A tyrosine set among charged and polar neighbours marks one helical face of Cmr5, a bacterial protein of the type III-B CRISPR module and the target for this nanobody.

The target sequence is: MCGETIMSNNTMIRGLQQGRASFAYEYANQIDDKLKNKFKSLAKSFPMLVKTNGLGAAVAFLFSKKDKEMGMYKLVGDSIVEWLKKDDRYKNYGLERLTDLKSLAEGAIKLNSPEYRALTIEILAFFNWLRRFAEGLAEDKK

The starting nanobody is: QVQLVESGGGLVQAEGSLRLSCLVSGDGFDKYALGWYRQAPGKQREFVARIFTKITIYYADSVRGRFTISKDNSKKTLYLQMGSLQPEDTAVYYCRLKYGDTYWGQGTQVTVSS

Every structure and effect described here comes from a computer prediction of the interface, not from measurement. Numbering runs sequentially along each chain and follows no antibody scheme. Each variant is made from the best design so far, the incumbent, and judged against it. The first incumbent is the starting nanobody, which has no reliable placement on Cmr5.

## Variant 1: F52Y

Adding a hydroxyl to this CDR2 ring with F52Y gives a poorer predicted binder. Neither the phenylalanine nor the tyrosine version docks convincingly, so there are no trustworthy contacts to explain the difference. Phe52 stays in the binder.

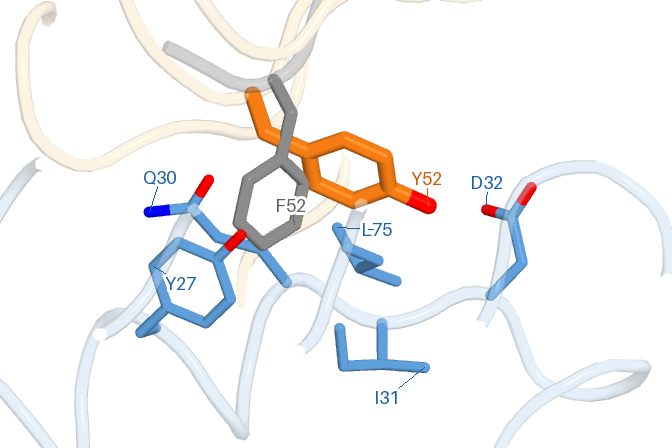
The F52Y swap, with the old side chain in gray, the new one in orange, and target residues Tyr27, Gln30, Ile31, Asp32 and Leu75 in blue. The close-ups each come from a single predicted structure, whose polar contacts are dashed; the text goes by what most predictions agree on, which may be fewer bonds.

## Variant 2: G100Q

G100Q, in CDR3, is a poorer predicted binder than the start. Glutamine adds a polar side chain and restricts a backbone that glycine leaves flexible. The placement remains uncertain, however, so the cause is unclear, and the swap is dropped.

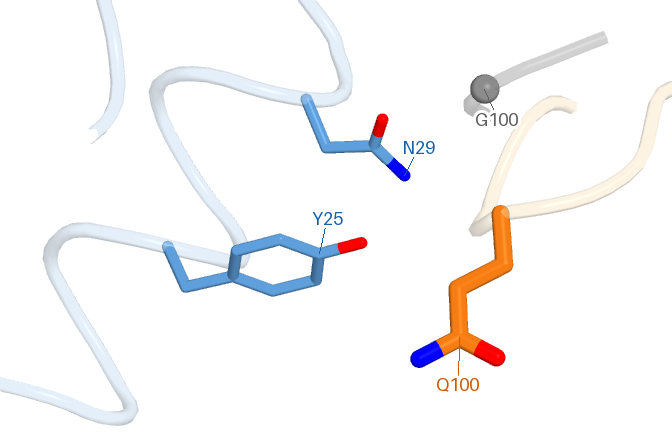
G100Q shown with target residues Tyr25 and Asn29.

## Variant 3: A33M

With A33M in CDR1, the nanobody is a better predicted binder, and it now settles into a definite pose. The backbone of Met33 hydrogen-bonds to target Gln30, while the residue rests against target Gln30 and Leu75.

Alanine has the same backbone groups, so the side chain is the likely source of the gain. Methionine is long, flexible and nonpolar, and it can plausibly reach a leucine that a methyl group cannot. This variant becomes the incumbent.

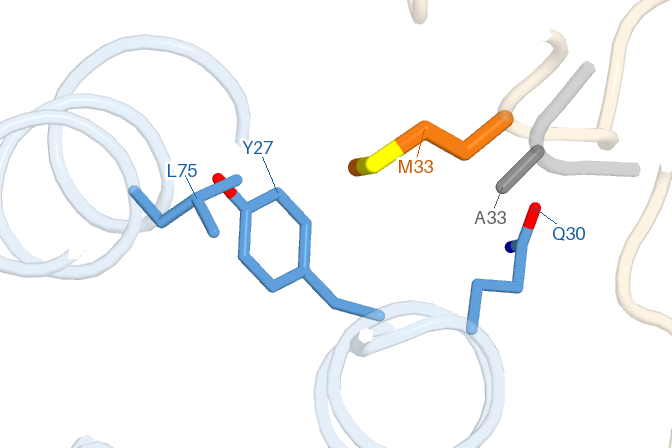
A33M shown with target residues Tyr27, Gln30 and Leu75.

## Variant 4: R50V

The CDR2 swap R50V makes a much poorer predicted binder. In the incumbent, Arg50 hydrogen-bonds to the backbone of target Met70 and Gly71 and lies against target Leu75. With valine, the pose is no longer dependable.

Arginine seems to do double duty here, with a hydrocarbon stem suited to the leucine and a tip that donates hydrogen bonds to the loop. Valine is nonpolar too, but it is short and its side chain has no donor. Arg50 is kept.

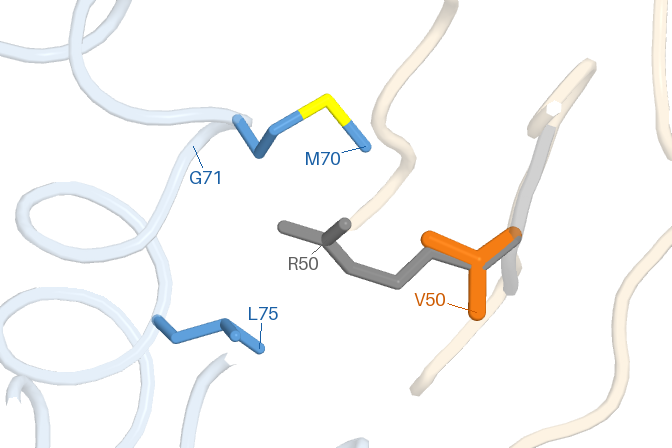
R50V laid onto the earlier design's pose, with target residues Met70, Gly71 and Leu75.

## Variant 5: M33A and Y58H

Pairing M33A in CDR1 with Y58H in CDR2 yields a far poorer predicted binder, with no settled pose. The first swap removes the methionine that meets target Gln30 and Leu75. The second puts a smaller, more polar ring where Tyr58 covers target Asp67, Met70 and Gly71.

Returning to alanine could be enough to explain this, since the starting design also lacks a clear pose. The histidine's own effect cannot be separated out, and neither swap is kept.

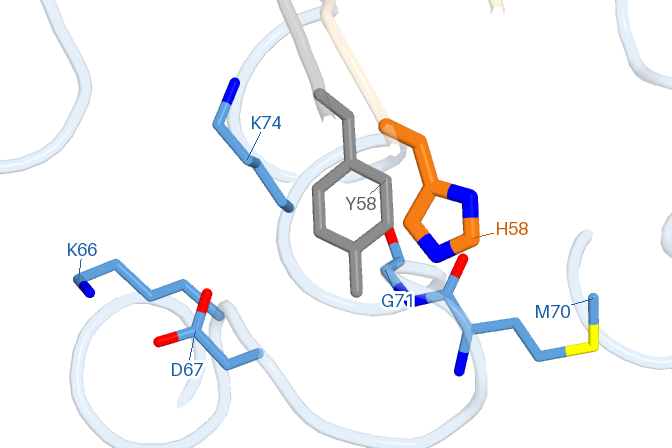
Y58H shown with target residues Lys66, Asp67, Met70, Gly71 and Lys74.

## Variant 6: F52A and Y99P

F52A in CDR2 and Y99P in CDR3 together produce a much poorer predicted binder that cannot be placed reliably. The incumbent's Phe52 leans on target Tyr27, an aromatic contact that alanine cannot reproduce. Its Tyr99 only grazes target Asn29, but proline removes a backbone NH and could reshape the loop. Either swap might be responsible, and the incumbent stands.

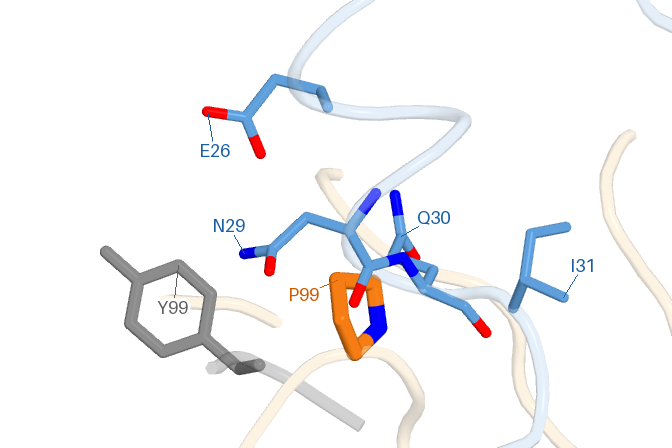
Y99P laid onto the earlier design's pose, with target residues Glu26, Asn29, Gln30 and Ile31.

## Variant 7: M33L and G100H

The variant carrying M33L in CDR1 and G100H in CDR3 is a far poorer predicted binder, and its docking is uncertain. Leucine is hydrophobic like methionine, but its shorter, branched shape may fit less well against target Gln30 and Leu75. Histidine adds bulk where the binder's Gly100 just brushes target Asn29. Because the swaps come together, this does not prove leucine unsuitable. Both are discarded.

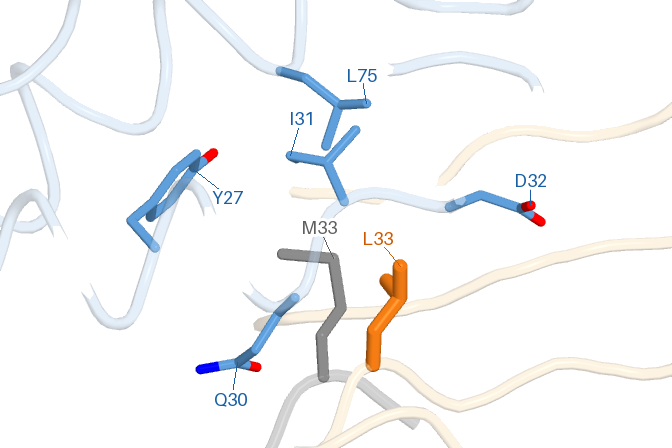
M33L shown with target residues Tyr27, Gln30, Ile31, Asp32 and Leu75.

## Variant 8: R50I and T53Y

Changing CDR2 with R50I and T53Y leaves a much poorer predicted binder without a credible pose. Isoleucine, like valine before it, cannot replace the hydrogen bonds from Arg50 to the backbone of target Met70 and Gly71, which may suffice to explain the loss. Tyrosine also puts a large ring where the small Thr53 touches and hydrogen-bonds to target Glu82. The incumbent is unchanged.

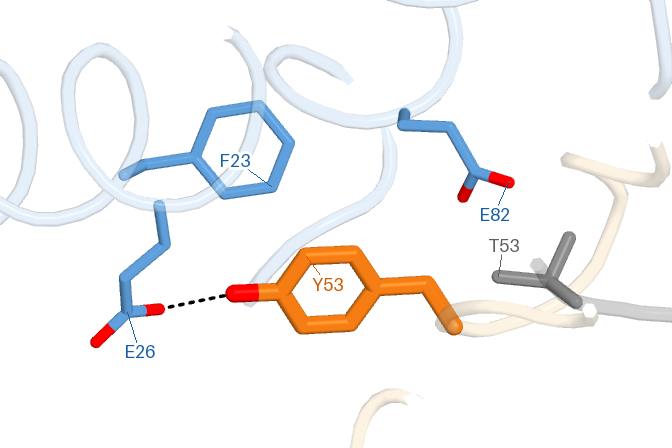
T53Y shown with target residues Phe23, Glu26 and Glu82.

## Variant 9: I55S and Y58W

With I55S and Y58W, both in CDR2, the result is a comparable predicted binder, although the contacts shift considerably. Ile55 sits against target Val81 and Glu82, whereas Ser55 hydrogen-bonds to target Lys85 and the backbone of target Thr99. Tyr58 covers the target loop at Asp67, Met70 and Gly71, whereas Trp58 lies on the target helix at Lys74, Leu75 and Asp78.

Elsewhere, the binder gains backbone hydrogen bonds from Ile57 to target Lys74 and from Gly100 to target Asn29. It loses the contact of Phe47 with target Met70, along with hydrogen bonds from Arg50 and Lys98 to the target backbone at Gly71 and Asn29, respectively. Gains and losses appear to cancel, and the A33M design remains the incumbent.

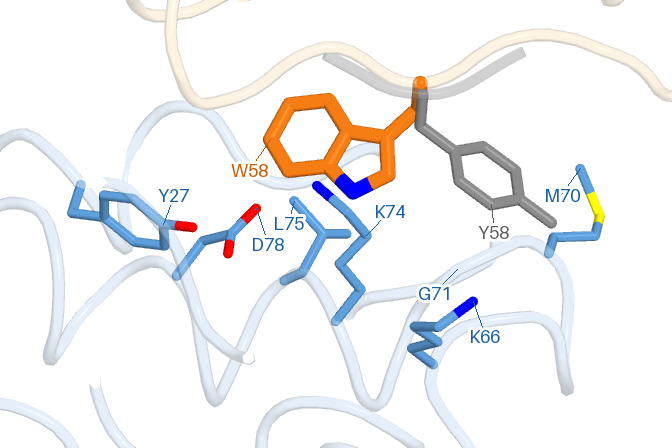
Y58W shown with target residues including Met70, Gly71, Lys74, Leu75 and Asp78.

## Variant 10: K31Y and M33Y

Putting tyrosines into CDR1 through K31Y and M33Y gives a far poorer predicted binder, whose position on the target is unresolved. In the incumbent, both Lys31 and Met33 hydrogen-bond through their backbones to target Gln30, and Met33 also touches target Leu75. Tyrosine retains those backbone groups, but rigid rings may keep the loop from approaching closely enough to use them. The individual effects are unknown, and neither swap carries forward.

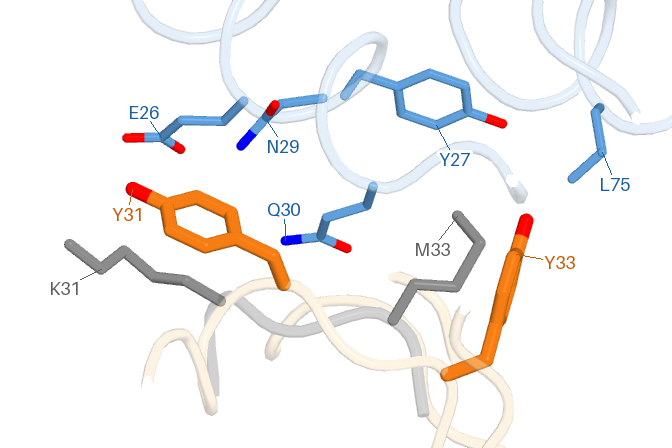
K31Y and M33Y shown with target residues Glu26, Tyr27, Asn29, Gln30 and Leu75.

## Variant 11: T56Q and R96H

T56Q in CDR2 plus R96H in CDR3 is a much poorer predicted binder, again with no dependable pose. The binder's Thr56 contacts target Asp78 and hydrogen-bonds to target Glu82, and the longer glutamine may overshoot that spacing. Its Arg96 forms a salt bridge with target Asp32, which a shorter and mostly neutral histidine is unlikely to maintain. Either loss could matter, so the pair settles neither question. The incumbent holds.

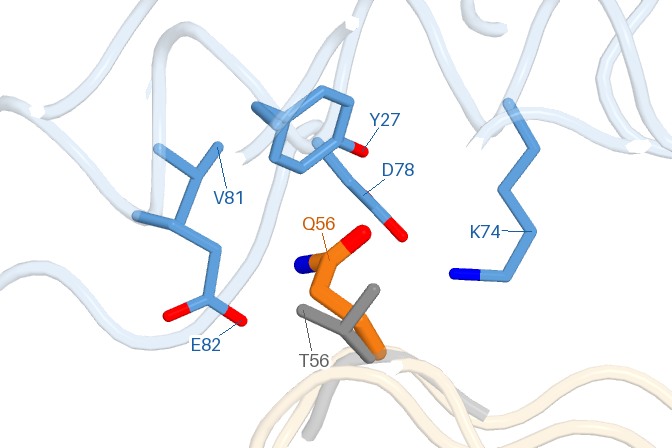
T56Q laid onto the earlier design's pose, with target residues Tyr27, Lys74, Asp78, Val81 and Glu82.

## Variant 12: T53S

Removing a methyl group from CDR2 with T53S makes a far better predicted binder. Serine keeps the hydrogen bond to target Glu82 and gives up threonine's packing against it. The binder's Phe52 now reaches target Phe23, and the backbone of its Ile57 hydrogen-bonds to target Lys74. In exchange, Arg64 loses a salt bridge with target Asp67, and Lys98 loses its hydrogen bond to the backbone of target Asn29.

A reasonable inference is that the hydroxyl is the useful part, and that shedding the methyl lets the loop seat more comfortably. The new incumbent carries A33M and T53S.

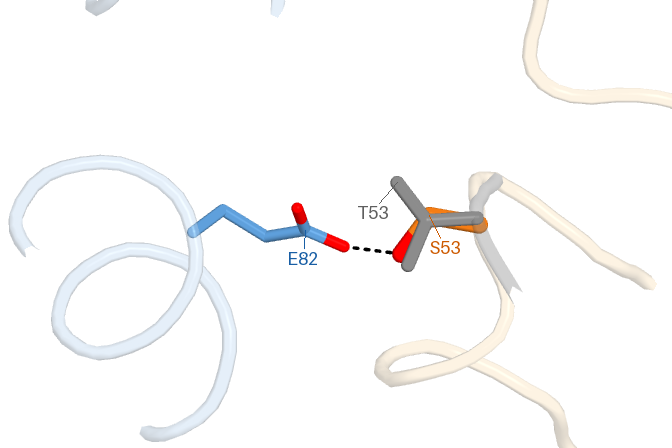
T53S shown with target residue Glu82.

## Variant 13: T56S and Y99F

Combining T56S in CDR2 with Y99F in CDR3 produces a better predicted binder. Ser56 preserves threonine's contact with target Asp78 and its hydrogen bond to target Glu82. Tyr99 by now rests on target Gln30, and Phe99 extends that contact to target Glu26.

The binder also gains a salt bridge from Lys31 to target Glu26 and a contact from Ile55 to target Thr99, while the backbone bond from Ile57 to target Lys74 disappears. Trimming these side chains may allow a closer fit, though neither swap can be credited alone. Both join A33M and T53S in the incumbent.

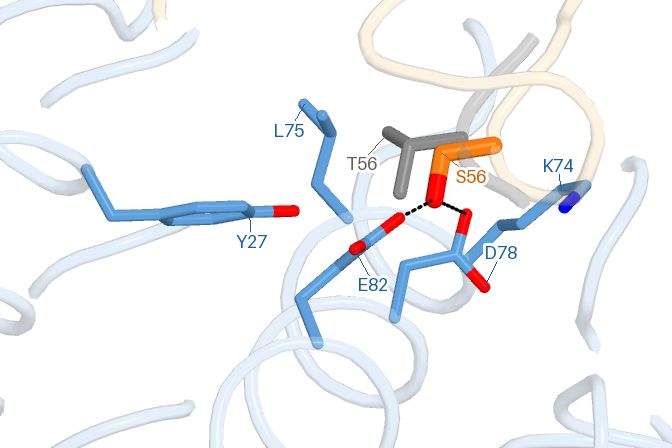
T56S shown with target residues Tyr27, Lys74, Leu75, Asp78 and Glu82.

## Variant 14: K98R and G100L

After the CDR3 swaps K98R and G100L, the nanobody is a much poorer predicted binder. Lys98 lies along target Gln30 and Ile31 and forms a salt bridge with target Asp33. Arg98 keeps that bridge, contacts target Asn29 and Gln30, and hydrogen-bonds to the Asn29 backbone, but it brings its positive charge close to target Lys36.

Meanwhile, the main-chain hydrogen bond between Gly100 and target Asn29 is lost, and Leu100 makes only glancing contact with target Tyr25 and Asn29. Charge repulsion, the missing backbone bond or both could account for the drop. The swaps are not kept.

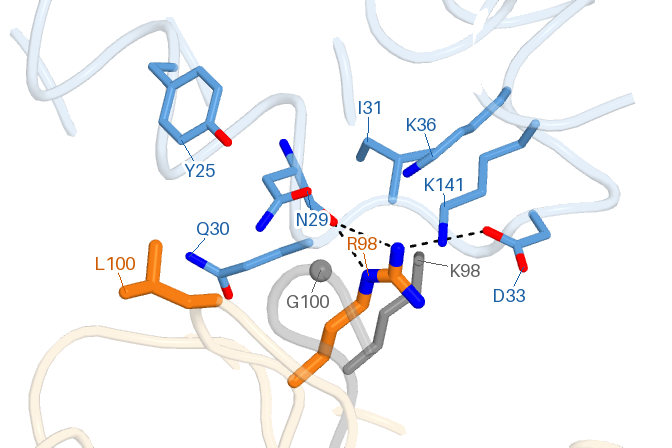
K98R and G100L shown with target residues including Tyr25, Asn29, Gln30, Asp33 and Lys36.

## Variant 15: S53R and I55E

Introducing charges into CDR2 with S53R and I55E gives a far poorer predicted binder, even though both find partners. Arg53 trades serine's hydrogen bond for salt bridges with target Glu26 and Glu82, and it presses against target Tyr27. Glu55 pairs with target Lys85 but gives up isoleucine's broad contact with target Val81, Glu82, Lys85, Thr99 and Asp100.

The effects spread to CDR1, where Lys31 and Met33 lose their backbone hydrogen bonds to target Gln30. Met33 also leaves target Tyr27 and picks up target Ile31 and Asp32, while the binder's Phe52 meets target Gln30. Salt bridges near solvent often contribute little, and here they seem not to repay the disturbed fit. The incumbent stays.

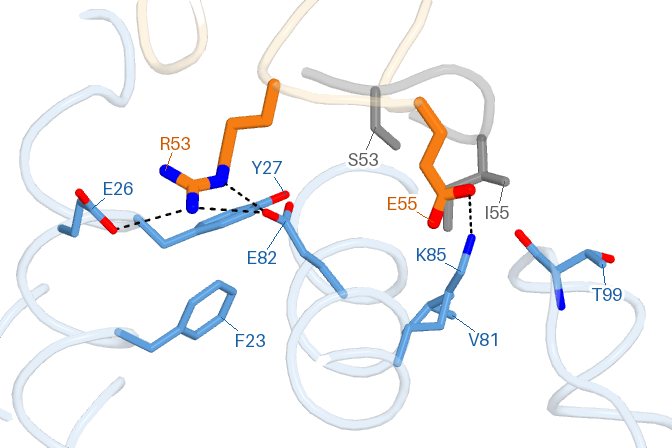
S53R and I55E shown with target residues including Glu26, Tyr27, Val81, Glu82 and Lys85.

## Variant 16: R96I

On its own, R96I in CDR3 is a much poorer predicted binder, and the pose becomes unreliable. Isoleucine cannot form the salt bridge that Arg96 makes with target Asp32. This suggests that the charge pair anchors the interface, in line with the earlier variant containing R96H. Arg96 is retained.

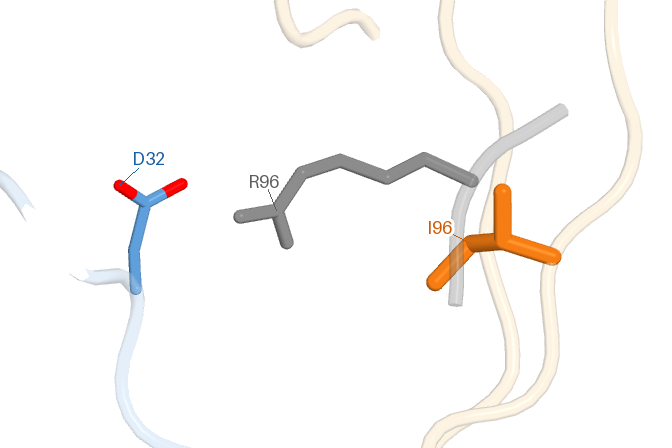
R96I shown with target residue Asp32.

## What the predictions favor

The best design overall is variant 13, which carries A33M, T53S, T56S and Y99F. It is a far better predicted binder than the start, with a confidently modelled interface.

Its sequence is: QVQLVESGGGLVQAEGSLRLSCLVSGDGFDKYMLGWYRQAPGKQREFVARIFSKISIYYADSVRGRFTISKDNSKKTLYLQMGSLQPEDTAVYYCRLKFGDTYWGQGTQVTVSS

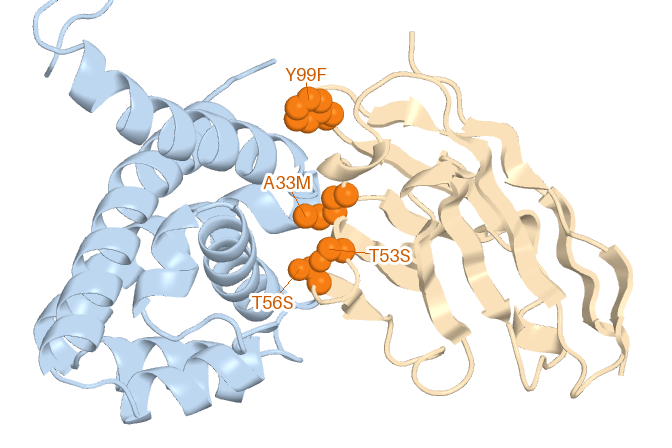
The whole final complex, with the target in pale blue, the binder in pale orange, and the side chains changed by A33M, T53S, T56S and Y99F as orange spheres.

The clearest lessons come from single swaps. The predictions favor a flexible, nonpolar methionine at binder position 33, against target Tyr27, Gln30 and Leu75, and a small hydroxyl side chain at 53, facing target Glu82. They also favor arginine at 50, to reach the target backbone at Met70 and Gly71, and at 96, to pair with target Asp32.

Support for the other positions is less direct, coming mostly from contacts and paired swaps. In CDR2, the favored design has Phe52 against target Phe23 and Tyr27, Ser56 by target Asp78 and Glu82, and Ile55 and Tyr58 for packing, although serine and tryptophan together do about as well at those last positions. Its Lys31 and Lys98 pair with target Glu26 and Asp33, Phe99 covers target Glu26 and Gln30, and Gly100 brings the backbone up to target Asn29.

The predictions argue against replacing either arginine with a branched hydrophobic residue and, more tentatively, against adding bulk at binder positions 53 or 100 or buying new salt bridges at the cost of backbone hydrogen bonds to target Gln30. On this face of Cmr5, they favor a close fit, with nonpolar side chains over target Tyr27 and Leu75, small hydroxyls by target Glu82, and long positive side chains where they can reach an acceptor while staying clear of target Lys36.